# Designing a Nanobody Against the UPF0435 Protein BcerKBAB4_0386

## The target and its site

The target is the UPF0435 protein BcerKBAB4_0386 from Bacillus mycoides; the sequence below may be one domain of it. The binder is a nanobody, which meets its target mainly through three loops, CDR1, CDR2 and CDR3. Residues are numbered sequentially along each chain shown.

Target sequence: MDLSVKSEANVEYMVEAIKEKLRMVNAGAMRAASFNEEMYEDLRDIYEHVMKRETFSISEMQAITEELGTLIKK

Starting binder sequence: EVQLQESGGGLVQAGGSLRLSCAASGSISSFFRMGWYRQAPGKQREVVAVIRKAGSTTYVDSVKGRFTISRDNAKNTVYLQMNSLKPEDTAVYYCNVRSLSEDPTNEWGKGTLVTVSS

In silico complex, binder last:
């Protein structure tokens, strides 16, 4: 997967990987179509951060979730 | 842990300009989000402007076209250029940074007062 190329498929891949890594249940608002395409690089920054770490504190997970929420279309 | 110090506030006439600065005690290049918030007397703190690590910016509608957020990573400083100031911009302005990998994940400055007279 070449994440340097902006696409809805890449957004879906990153979102699903984040959900799986963080074990997010019932995150219906986190669909690929919900994300502002102008913030693709912001989403990728979160994805890269999440994927390089093995563990997250409760406060870290909360912060990641809040930042993802700011990238969702209003 | 990083510490934030705001400066540049003061009294200005409506239509005037101010530039706020937020100096960080450490590197800001790794923070995911930096921003300016404000709190007017008797109101809740509200977001004014945010700049993200990748460079995207977000502004509250009431300041779009008048305020500009920017940063200088070499100086570990975030700026808010405020033009065409209105009395309703009167508030204490707070700097905030967000880290995704350290506790606390949110750090706040002490605030700087901006007063806009009519």
């Amino acid at each position: 997967m070449d994440l340097s190329v902006k696409s809805e498929a890449n957004v879906e891949y990153m979102v699903e990987a984040i959900k799986e890594k963080l074990r997010m249940v019932n995150a219906g608002a986190m669909r690929a179509a919900s994300f502002n395409e102008e913030m693709y690089e912001d989403l990728r920054d979160i994805y890269e951060h999440v994927m390089k770490r093995e563990t997250f504190s409760i406060s870290e997970m909360q912060a990641i979730t809040e930042e993802l929420g700011t990238l969702i279309k209003k | 842990e990083v510490q934030l110090q705001e400066s540049g506030g003061g009294l200005v006439q409506a239509g005037g300009s101010l530039r706020l600065s937020c100096a960080a005690s450490g590197s800001i290049s790794s923070f995911f989000r930096m921003g300016w918030y404000r709190q007017a007397p008797g109101k809740q703190r509200e977001v004014v402007a945010v700049i993200r690590k990748a460079g995207s910016t977000t502004y509250v509608d009431s300041v779009k076209g008048r305020f500009t957020i920017s940063r200088d990573n070499a100086k570990n400083t975030v700026y808010l250029q405020m033009n065409s100031l209105k009395p309703e911009d009167t508030a204490v302005y707070y700097c905030n940074v967000r880290s995704l990998s350290e506790d606390p994940t949110n750090e706040w400055g002490k605030g700087t007062l901006v007063t806009v007279s009519s």

The site is mostly helical and rich in acid: Glu41, Asp42, Asp45, Glu60, Glu66 and Glu67 all belong to it. Among them lie less polar patches, formed by Met39, Ile46, Ala63, Ile64 and Leu71. Every structure and every change in binding described here is a computer model's prediction; none has been observed in an experiment.

## CDR3 and CDR2 against the helices

Problem: Does the L100N, S101N, T105G variant hold on to the target more tightly?

Solution: Seemingly not; its predicted grip loosens greatly, and the starting design remains the best design so far. In CDR3, the binder's Leu100 packs against the target's His49, Ala63, Ile64 and Glu67, while Thr105 rests on Glu60 and Ala63. Ser101 only grazes the surface. The model finds no dependable placement for the replacements. A likely reason is lost packing, since Asn is polar and Gly has no side chain to offer.

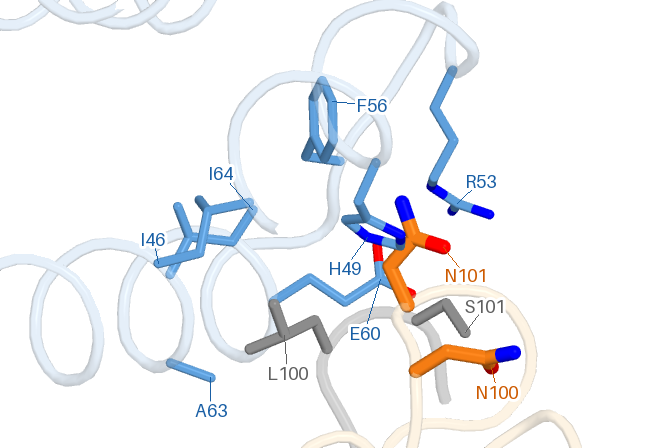
Close-up of L100N and S101N near the target's His49, Ala63 and Ile64, with the old side chains gray, the new ones orange and the target's residues blue. The close-ups each come from a single predicted structure, whose polar contacts are dashed; a bond that most other predictions lack is treated as absent in the text.

Problem: I hope you don't mind my asking, but does R52N, A54N, L100T reduce how well the binder holds onto the target?

Solution: Yes, the hold is predicted to be reduced, and the best design so far is unchanged. Arg52 in CDR2 lies along the target's Asp42 and Leu71 and hydrogen-bonds to Thr70. Its neighbor Ala54 sits on Glu41 and Asp42, and Leu100 fills the less polar patch. The new contacts are too uncertain to read. Perhaps the smaller, more polar Thr100 packs less well than Leu, but the three replacements cannot be separated.

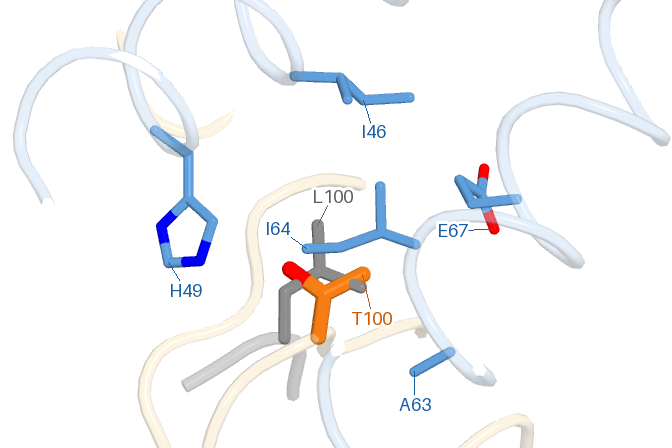
Close-up of L100T near the target's His49, Ala63, Ile64 and Glu67.

Problem: Is R52D, S56T, L100Y expected to increase the affinity of the binder for the target?

Solution: No; a large decrease is expected, so the best design so far stays. Before the change, Arg52 reaches Asp42, Leu71 and Thr70, Ser56 hydrogen-bonds to Asp42, and Leu100 packs on the helices. The model cannot place the variant with confidence. R52D probably hurts by setting a negative charge beside the target's own Asp42, though the other replacements may contribute.

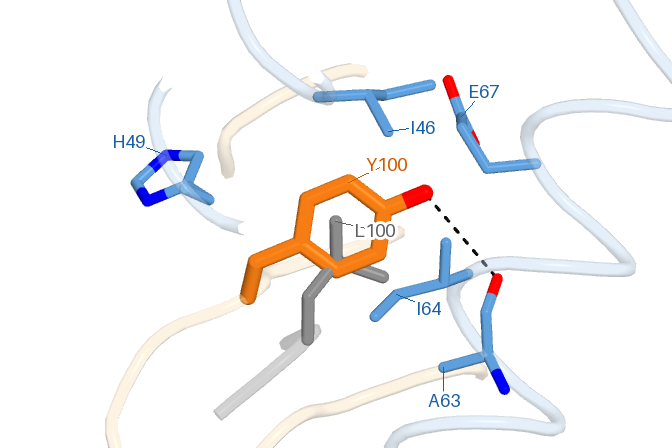
Close-up of L100Y near the target's His49, Ala63, Ile64 and Glu67.

Problem: Would K53R, L100W, E102Q leave the binder binding the target any differently from the best design so far?

Solution: No, essentially no differently, according to the prediction, and these replacements are not carried forward. Trp100 covers the same target residues as Leu100. Arg53 forms a salt bridge with Asp45, which Lys53 only brushed, and the backbone at Gln102 hydrogen-bonds to Ser57. Arg52 also gains a salt bridge with Glu67, and Pro104 settles on Ser59 and Glu60. In exchange, Phe32 leaves Asp45, while Arg33 and Arg98 lose their packing on Glu67. The gains and losses may simply offset each other.

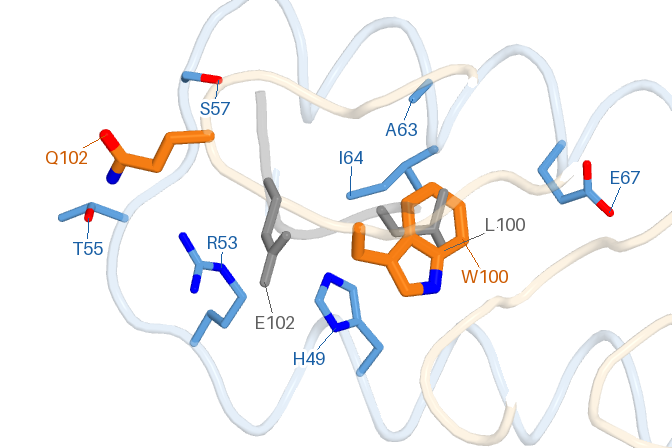
Close-up of L100W and E102Q near the target's His49, Ser57, Ala63 and Glu67.

## The charged positions

Problem: Does the R33Y, S101H, E102R variant outperform the best design so far at binding?

Solution: No, it is predicted to underperform by a wide margin, and the best design so far stands. Arg33 in CDR1 packs on the target's Glu67 and forms a salt bridge with it. Ser101 and Glu102 make only glancing contact. No reliable pose emerges for the variant. Tyr33 is neutral, so losing the charge pairing with Glu67 is a plausible cause. Placing a positive Arg102 near the acidic Glu60 does not make up for it.

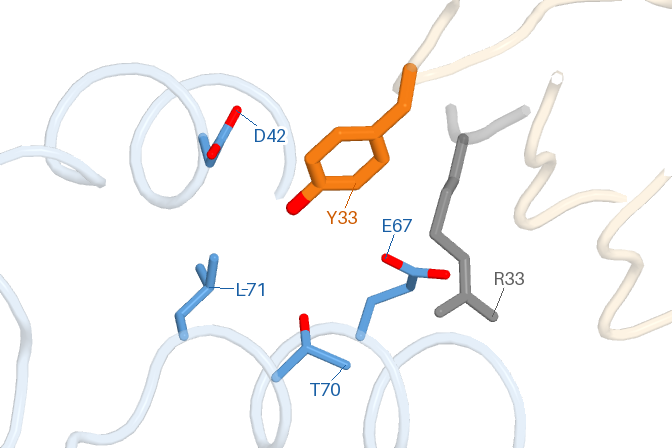
Close-up of R33Y near the target's Asp42, Glu67, Thr70 and Leu71.

Problem: Does the K53R, R98E, T105I variant hold on to the target more tightly?

Solution: Seemingly not; its grip is predicted to loosen greatly, and nothing is carried forward. Arg98 in CDR3 forms salt bridges with the target's Glu66 and Glu67 and packs on Ala63. Thr105 touches Glu60 and Ala63, and Lys53 skims Asp45. The variant's own contacts remain unresolved. R98E is the likeliest culprit, because it turns an attraction to two glutamates into a repulsion.

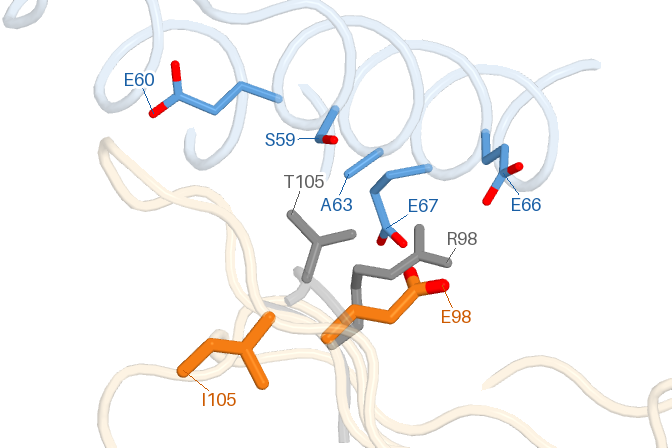
Close-up of R98E and T105I near the target's Glu60, Ala63, Glu66 and Glu67.

Problem: I hope you don't mind my asking, but does R52Y, E102R, D103W reduce how well the binder holds onto the target?

Solution: Yes, the hold is predicted to be much reduced, so the best design so far is kept. Arg52 gives up its place over Asp42, Leu71 and Thr70 to an aromatic residue that is neutral but can still pack and hydrogen-bond. Glu102 and Asp103 have only slight contact, with Glu60 and Ser59 respectively. With the variant's position unclear, the contacts do not explain the size of the loss or say which replacement causes it.

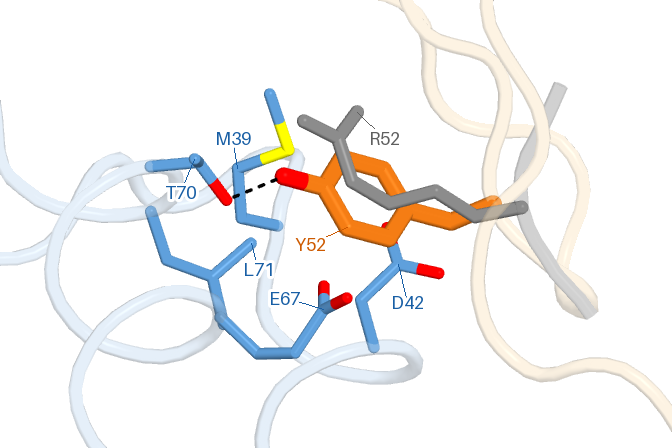
Close-up of R52Y near the target's Met39, Asp42, Thr70 and Leu71.

## CDR1 and its neighbors

Problem: Is F32M, R33K, S101I expected to increase the affinity of the binder for the target?

Solution: No; a decrease is expected, and the best design so far does not change. Phe32 in CDR1 packs on the target's Asp45, next to Arg33 with its salt bridge to Glu67. Ser101 lies at the edge, near His49, Arg53 and Glu60 of the target. The model is unsure how the new residues sit. Lys33 keeps the positive charge, so charge alone does not account for the loss. Met32 lacks an aromatic ring, which may matter here.

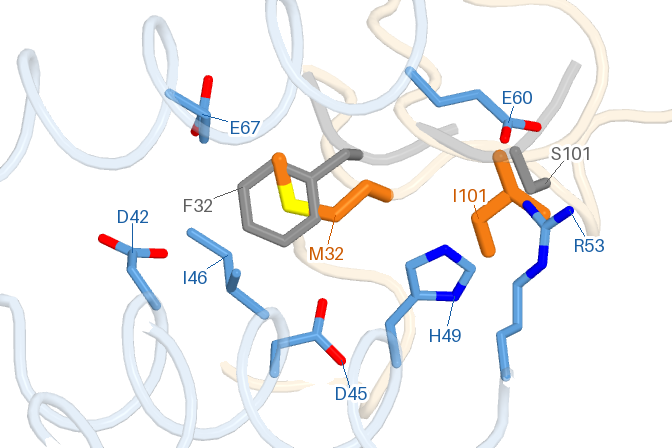
Close-up of F32M and S101I near the target's Asp45, His49, Glu60 and Glu67.

Problem: Would F32D, K53H, T58L leave the binder binding the target any differently from the best design so far?

Solution: Yes, much more weakly, the model predicts, and the replacements are dropped. Phe32 packs on Asp45, Lys53 passes close to the same residue, and Thr58 has a faint contact with Met39. None of the new contacts can be trusted. Asp32 would probably be repelled by the target's Asp45, although the other two replacements cannot be cleared of blame.

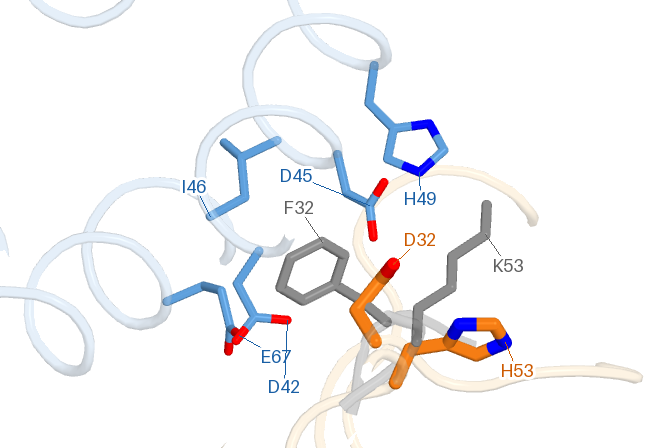
Close-up of F32D and K53H near the target's Asp42, Asp45, Ile46 and Glu67.

Problem: Does the T58L, R98N, L100I variant outperform the best design so far at binding?

Solution: No, it is predicted to underperform, and the best design so far holds its place. The main contacts at stake are Arg98's salt bridges with Glu66 and Glu67 and Leu100's packing on His49, Ala63, Ile64 and Glu67. Thr58 adds little. The modeled variant has no settled pose. Ile100 is still greasy, so the neutral Asn98, which cannot form those salt bridges, is the more likely weakness.

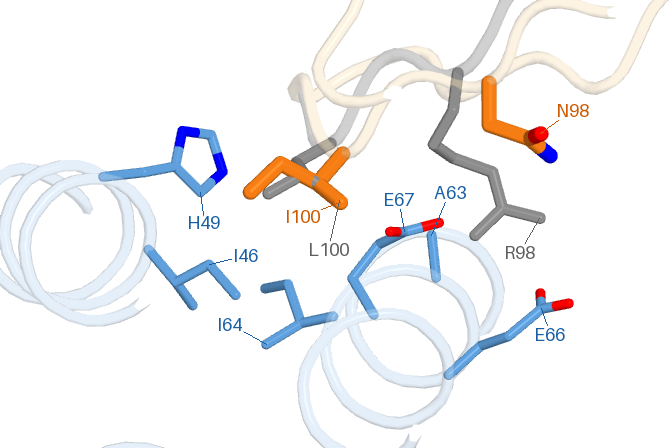
Close-up of L100I and R98N near the target's His49, Ala63, Glu66 and Glu67.

Problem: Does the F32Y, K53R, S101G variant hold on to the target more tightly?

Solution: Seemingly yes, in the model's prediction, and it becomes the best design so far, carrying Tyr32, Arg53 and Gly101 forward. Tyr32 packs on Ile46 and Glu67 as well as Asp45. Arg53 turns a glancing contact with Asp45 into a salt bridge, while Gly101 still only grazes the target. Nearby, Pro104 now packs on Ser59, Glu60 and Ala63, though Thr105 leaves Ala63. Broader contact from CDR1 may help. K53R has already appeared in variants that did not improve, so it does not seem sufficient by itself.

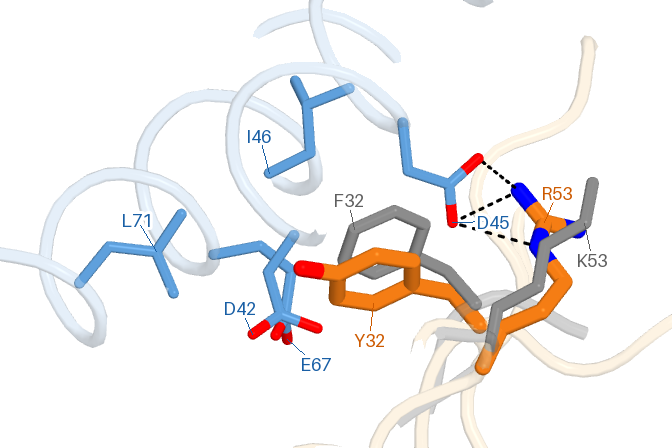
Close-up of F32Y and K53R near the target's Asp42, Asp45, Ile46 and Glu67.

## Where the three loops meet the site

Problem: I hope you don't mind my asking, but does R52Y, R98V, E102P reduce how well the binder holds onto the target?

Solution: Yes, the hold is predicted to be greatly reduced, and the best design so far remains. Arg52 serves Asp42, Leu71 and Thr70, and Arg98 pairs with Glu66 and Glu67. Glu102 lightly touches the target's Arg53, Ser57 and Glu60. The variant is not placed with any certainty. Val98 carries no charge to answer the two glutamates, which is a reasonable but unproven explanation.

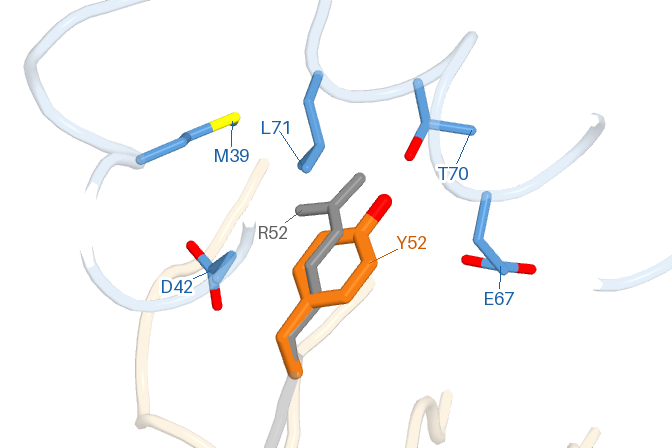
Close-up of R52Y near the target's Met39, Asp42, Thr70 and Leu71.

Problem: Is Y32W, G101H, E102L expected to increase the affinity of the binder for the target?

Solution: No; a decrease is expected, and Tyr32, Gly101 and Glu102 are retained. Trp32 packs on the target's His49 and Glu67 but gives up Asp45 and Ile46, which Tyr32 covered. His101 and Leu102 make no more than light contact, and Pro104 loses Ser59. The larger Trp ring may not fit where Tyr does, so being aromatic is perhaps not enough at this position.

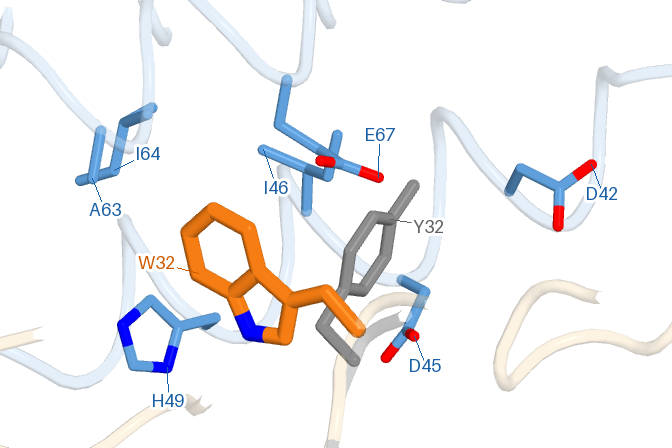
Close-up of Y32W near the target's Asp45, Ile46, His49 and Glu67.

Problem: Would R53H, A54I, G55T leave the binder binding the target any differently from the best design so far?

Solution: Yes, far more weakly, by the model's estimate, and none of the three is kept. Arg53 holds Asp45 through a salt bridge, Ala54 packs on Glu41 and Asp42, and Gly55 comes close to Asp42. What replaces these contacts is unclear. Ile54 and Thr55 are both bulkier than the residues they replace, and may crowd a tight stretch of CDR2.

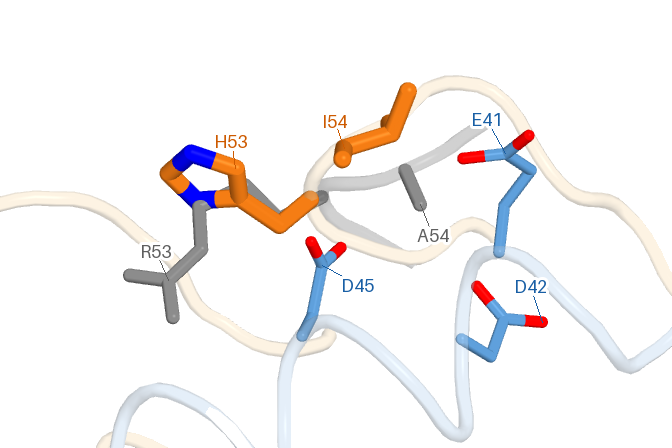
Close-up of A54I and R53H near the target's Glu41, Asp42 and Asp45.

Problem: Does the Y32F, R53K, S56F variant outperform the best design so far at binding?

Solution: No, it is predicted to underperform badly, so the best design so far is unchanged. Phe32 and Lys53 are the starting design's own residues, which makes S56F a strong suspect for so large a drop. Ser56 hydrogen-bonds to the target's Asp42, and Phe has no polar group in its side chain to do the same. The variant's pose is too uncertain to confirm this.

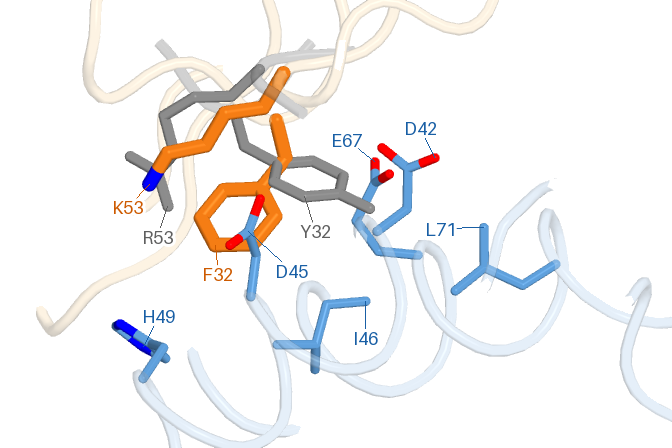
Close-up of Y32F and R53K near the target's Asp42, Asp45, Ile46 and Glu67.

Problem: Does the S56L, L100Q, P104G variant hold on to the target more tightly?

Solution: Seemingly not; its predicted grip loosens greatly, and the replacements are discarded. Ser56 bonds to Asp42. Leu100 packs on His49, Ala63 and Glu67, and its backbone hydrogen-bonds to His49. Pro104 covers Ser59, Glu60 and Ala63. The model offers no firm picture of what follows. Packing probably suffers, with polar Gln in place of Leu and bare Gly in place of Pro, but the shares of blame are unknown.

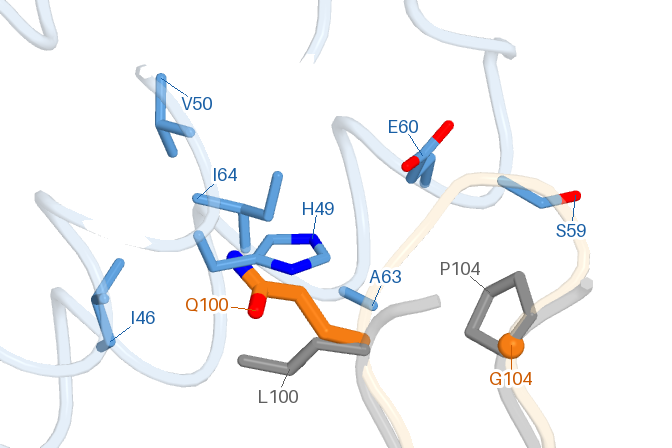
Close-up of L100Q and P104G near the target's His49, Ser59, Glu60 and Ala63.

Problem: I hope you don't mind my asking, but does S30G, R53S, G101T reduce how well the binder holds onto the target?

Solution: Yes, the hold is predicted to be sharply reduced, and the best design so far stays in place. Ser30 has no steady contact with the target, and Gly101 only skirts His49 and Glu60. Arg53, with its salt bridge to Asp45, has the most to lose. Ser53 is short and neutral and cannot replace that pairing, which may explain part of the drop. The new arrangement itself is unresolved.

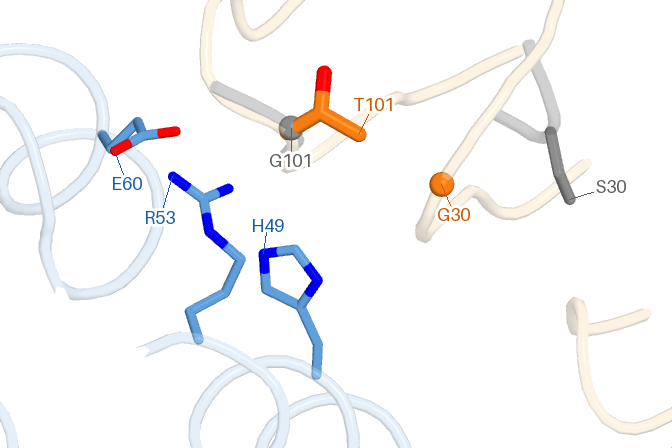
Close-up of G101T and S30G near the target's His49, Arg53 and Glu60.

Problem: Is R52Y, T58Q, E102P expected to increase the affinity of the binder for the target?

Solution: Yes, a large increase is expected, and this variant becomes the best design so far. Tyr52 keeps Arg52's contacts with Asp42, Leu71 and Thr70 and adds Met39. The side chain of Gln58 packs on Met39 and hydrogen-bonds to the backbone of Thr70. Pro102 packs on the target's Arg53, and its own backbone hydrogen-bonds to Ser57. Leu100 loses its backbone bond to His49. R52Y and E102P fared badly alongside R98V, so keeping Arg98, gaining Gln58, or both, probably makes the difference.

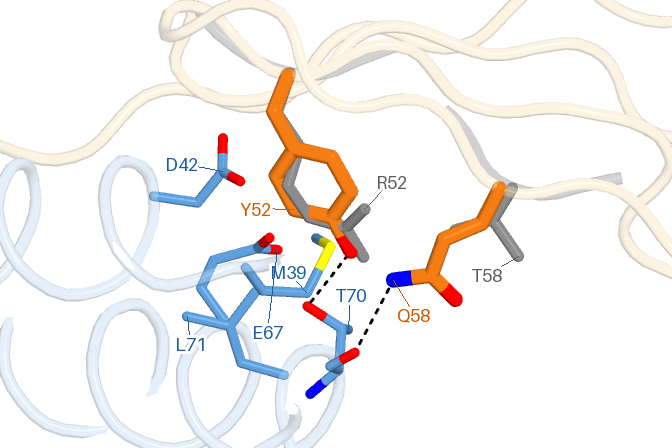
Close-up of R52Y and T58Q near the target's Met39, Asp42, Thr70 and Leu71.

## The best design overall

This last variant is the overall best, predicted to bind far more strongly than the starting design. It carries Tyr32, Tyr52, Arg53, Gln58, Gly101 and Pro102, and the model is moderately confident in its interface.

Final binder sequence: EVQLQESGGGLVQAGGSLRLSCAASGSISSFYRMGWYRQAPGKQREVVAVIYRAGSTQYVDSVKGRFTISRDNAKNTVYLQMNSLKPEDTAVYYCNVRSLGPDPTNEWGKGTLVTVSS

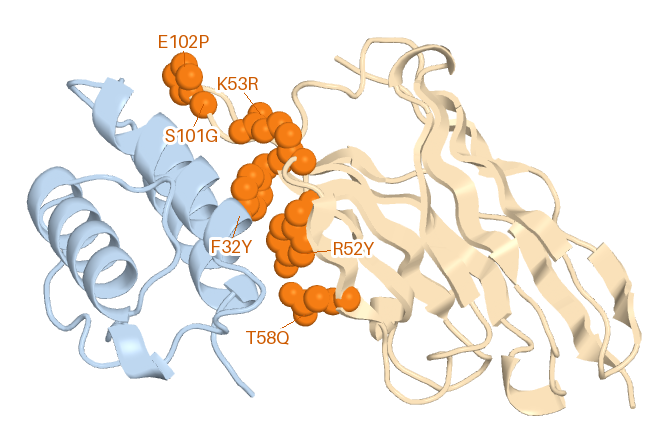
The whole final complex, with the target pale blue, the binder pale orange and the side chains that differ from the start shown as orange spheres.

## What this target wants from a binder

The predictions favor positive charge facing the acidic helices. Arg33 and Arg98 pair with Glu67 and Glu66, and every variant that replaces either one is predicted to be weaker, even when Lys takes the place of Arg33. Arg53 suits Asp45, but it helps only in the right company.

At position 100, the predictions favor a large, greasy side chain. Leu is kept throughout and Trp appears to be tolerated, while the sets containing Asn, Thr, Tyr, Ile or Gln all lose. At position 32, Tyr looks best, packing on Asp45, Ile46 and Glu67 and bonding to the backbone of Asp42. At position 52, Tyr can do Arg's work and reach Met39 too, but its results depend on its partners. Gln58 and Pro102 look useful in the final combination, though neither has been tested alone.

Small residues seem to suit positions 54 and 56, where Ala packs closely and Ser bonds to Asp42. The predictions advise against acidic side chains facing the target's acids, bulk at positions 54 to 56, and loss of Pro104. Because replacements came in groups, these remain leanings to test one at a time.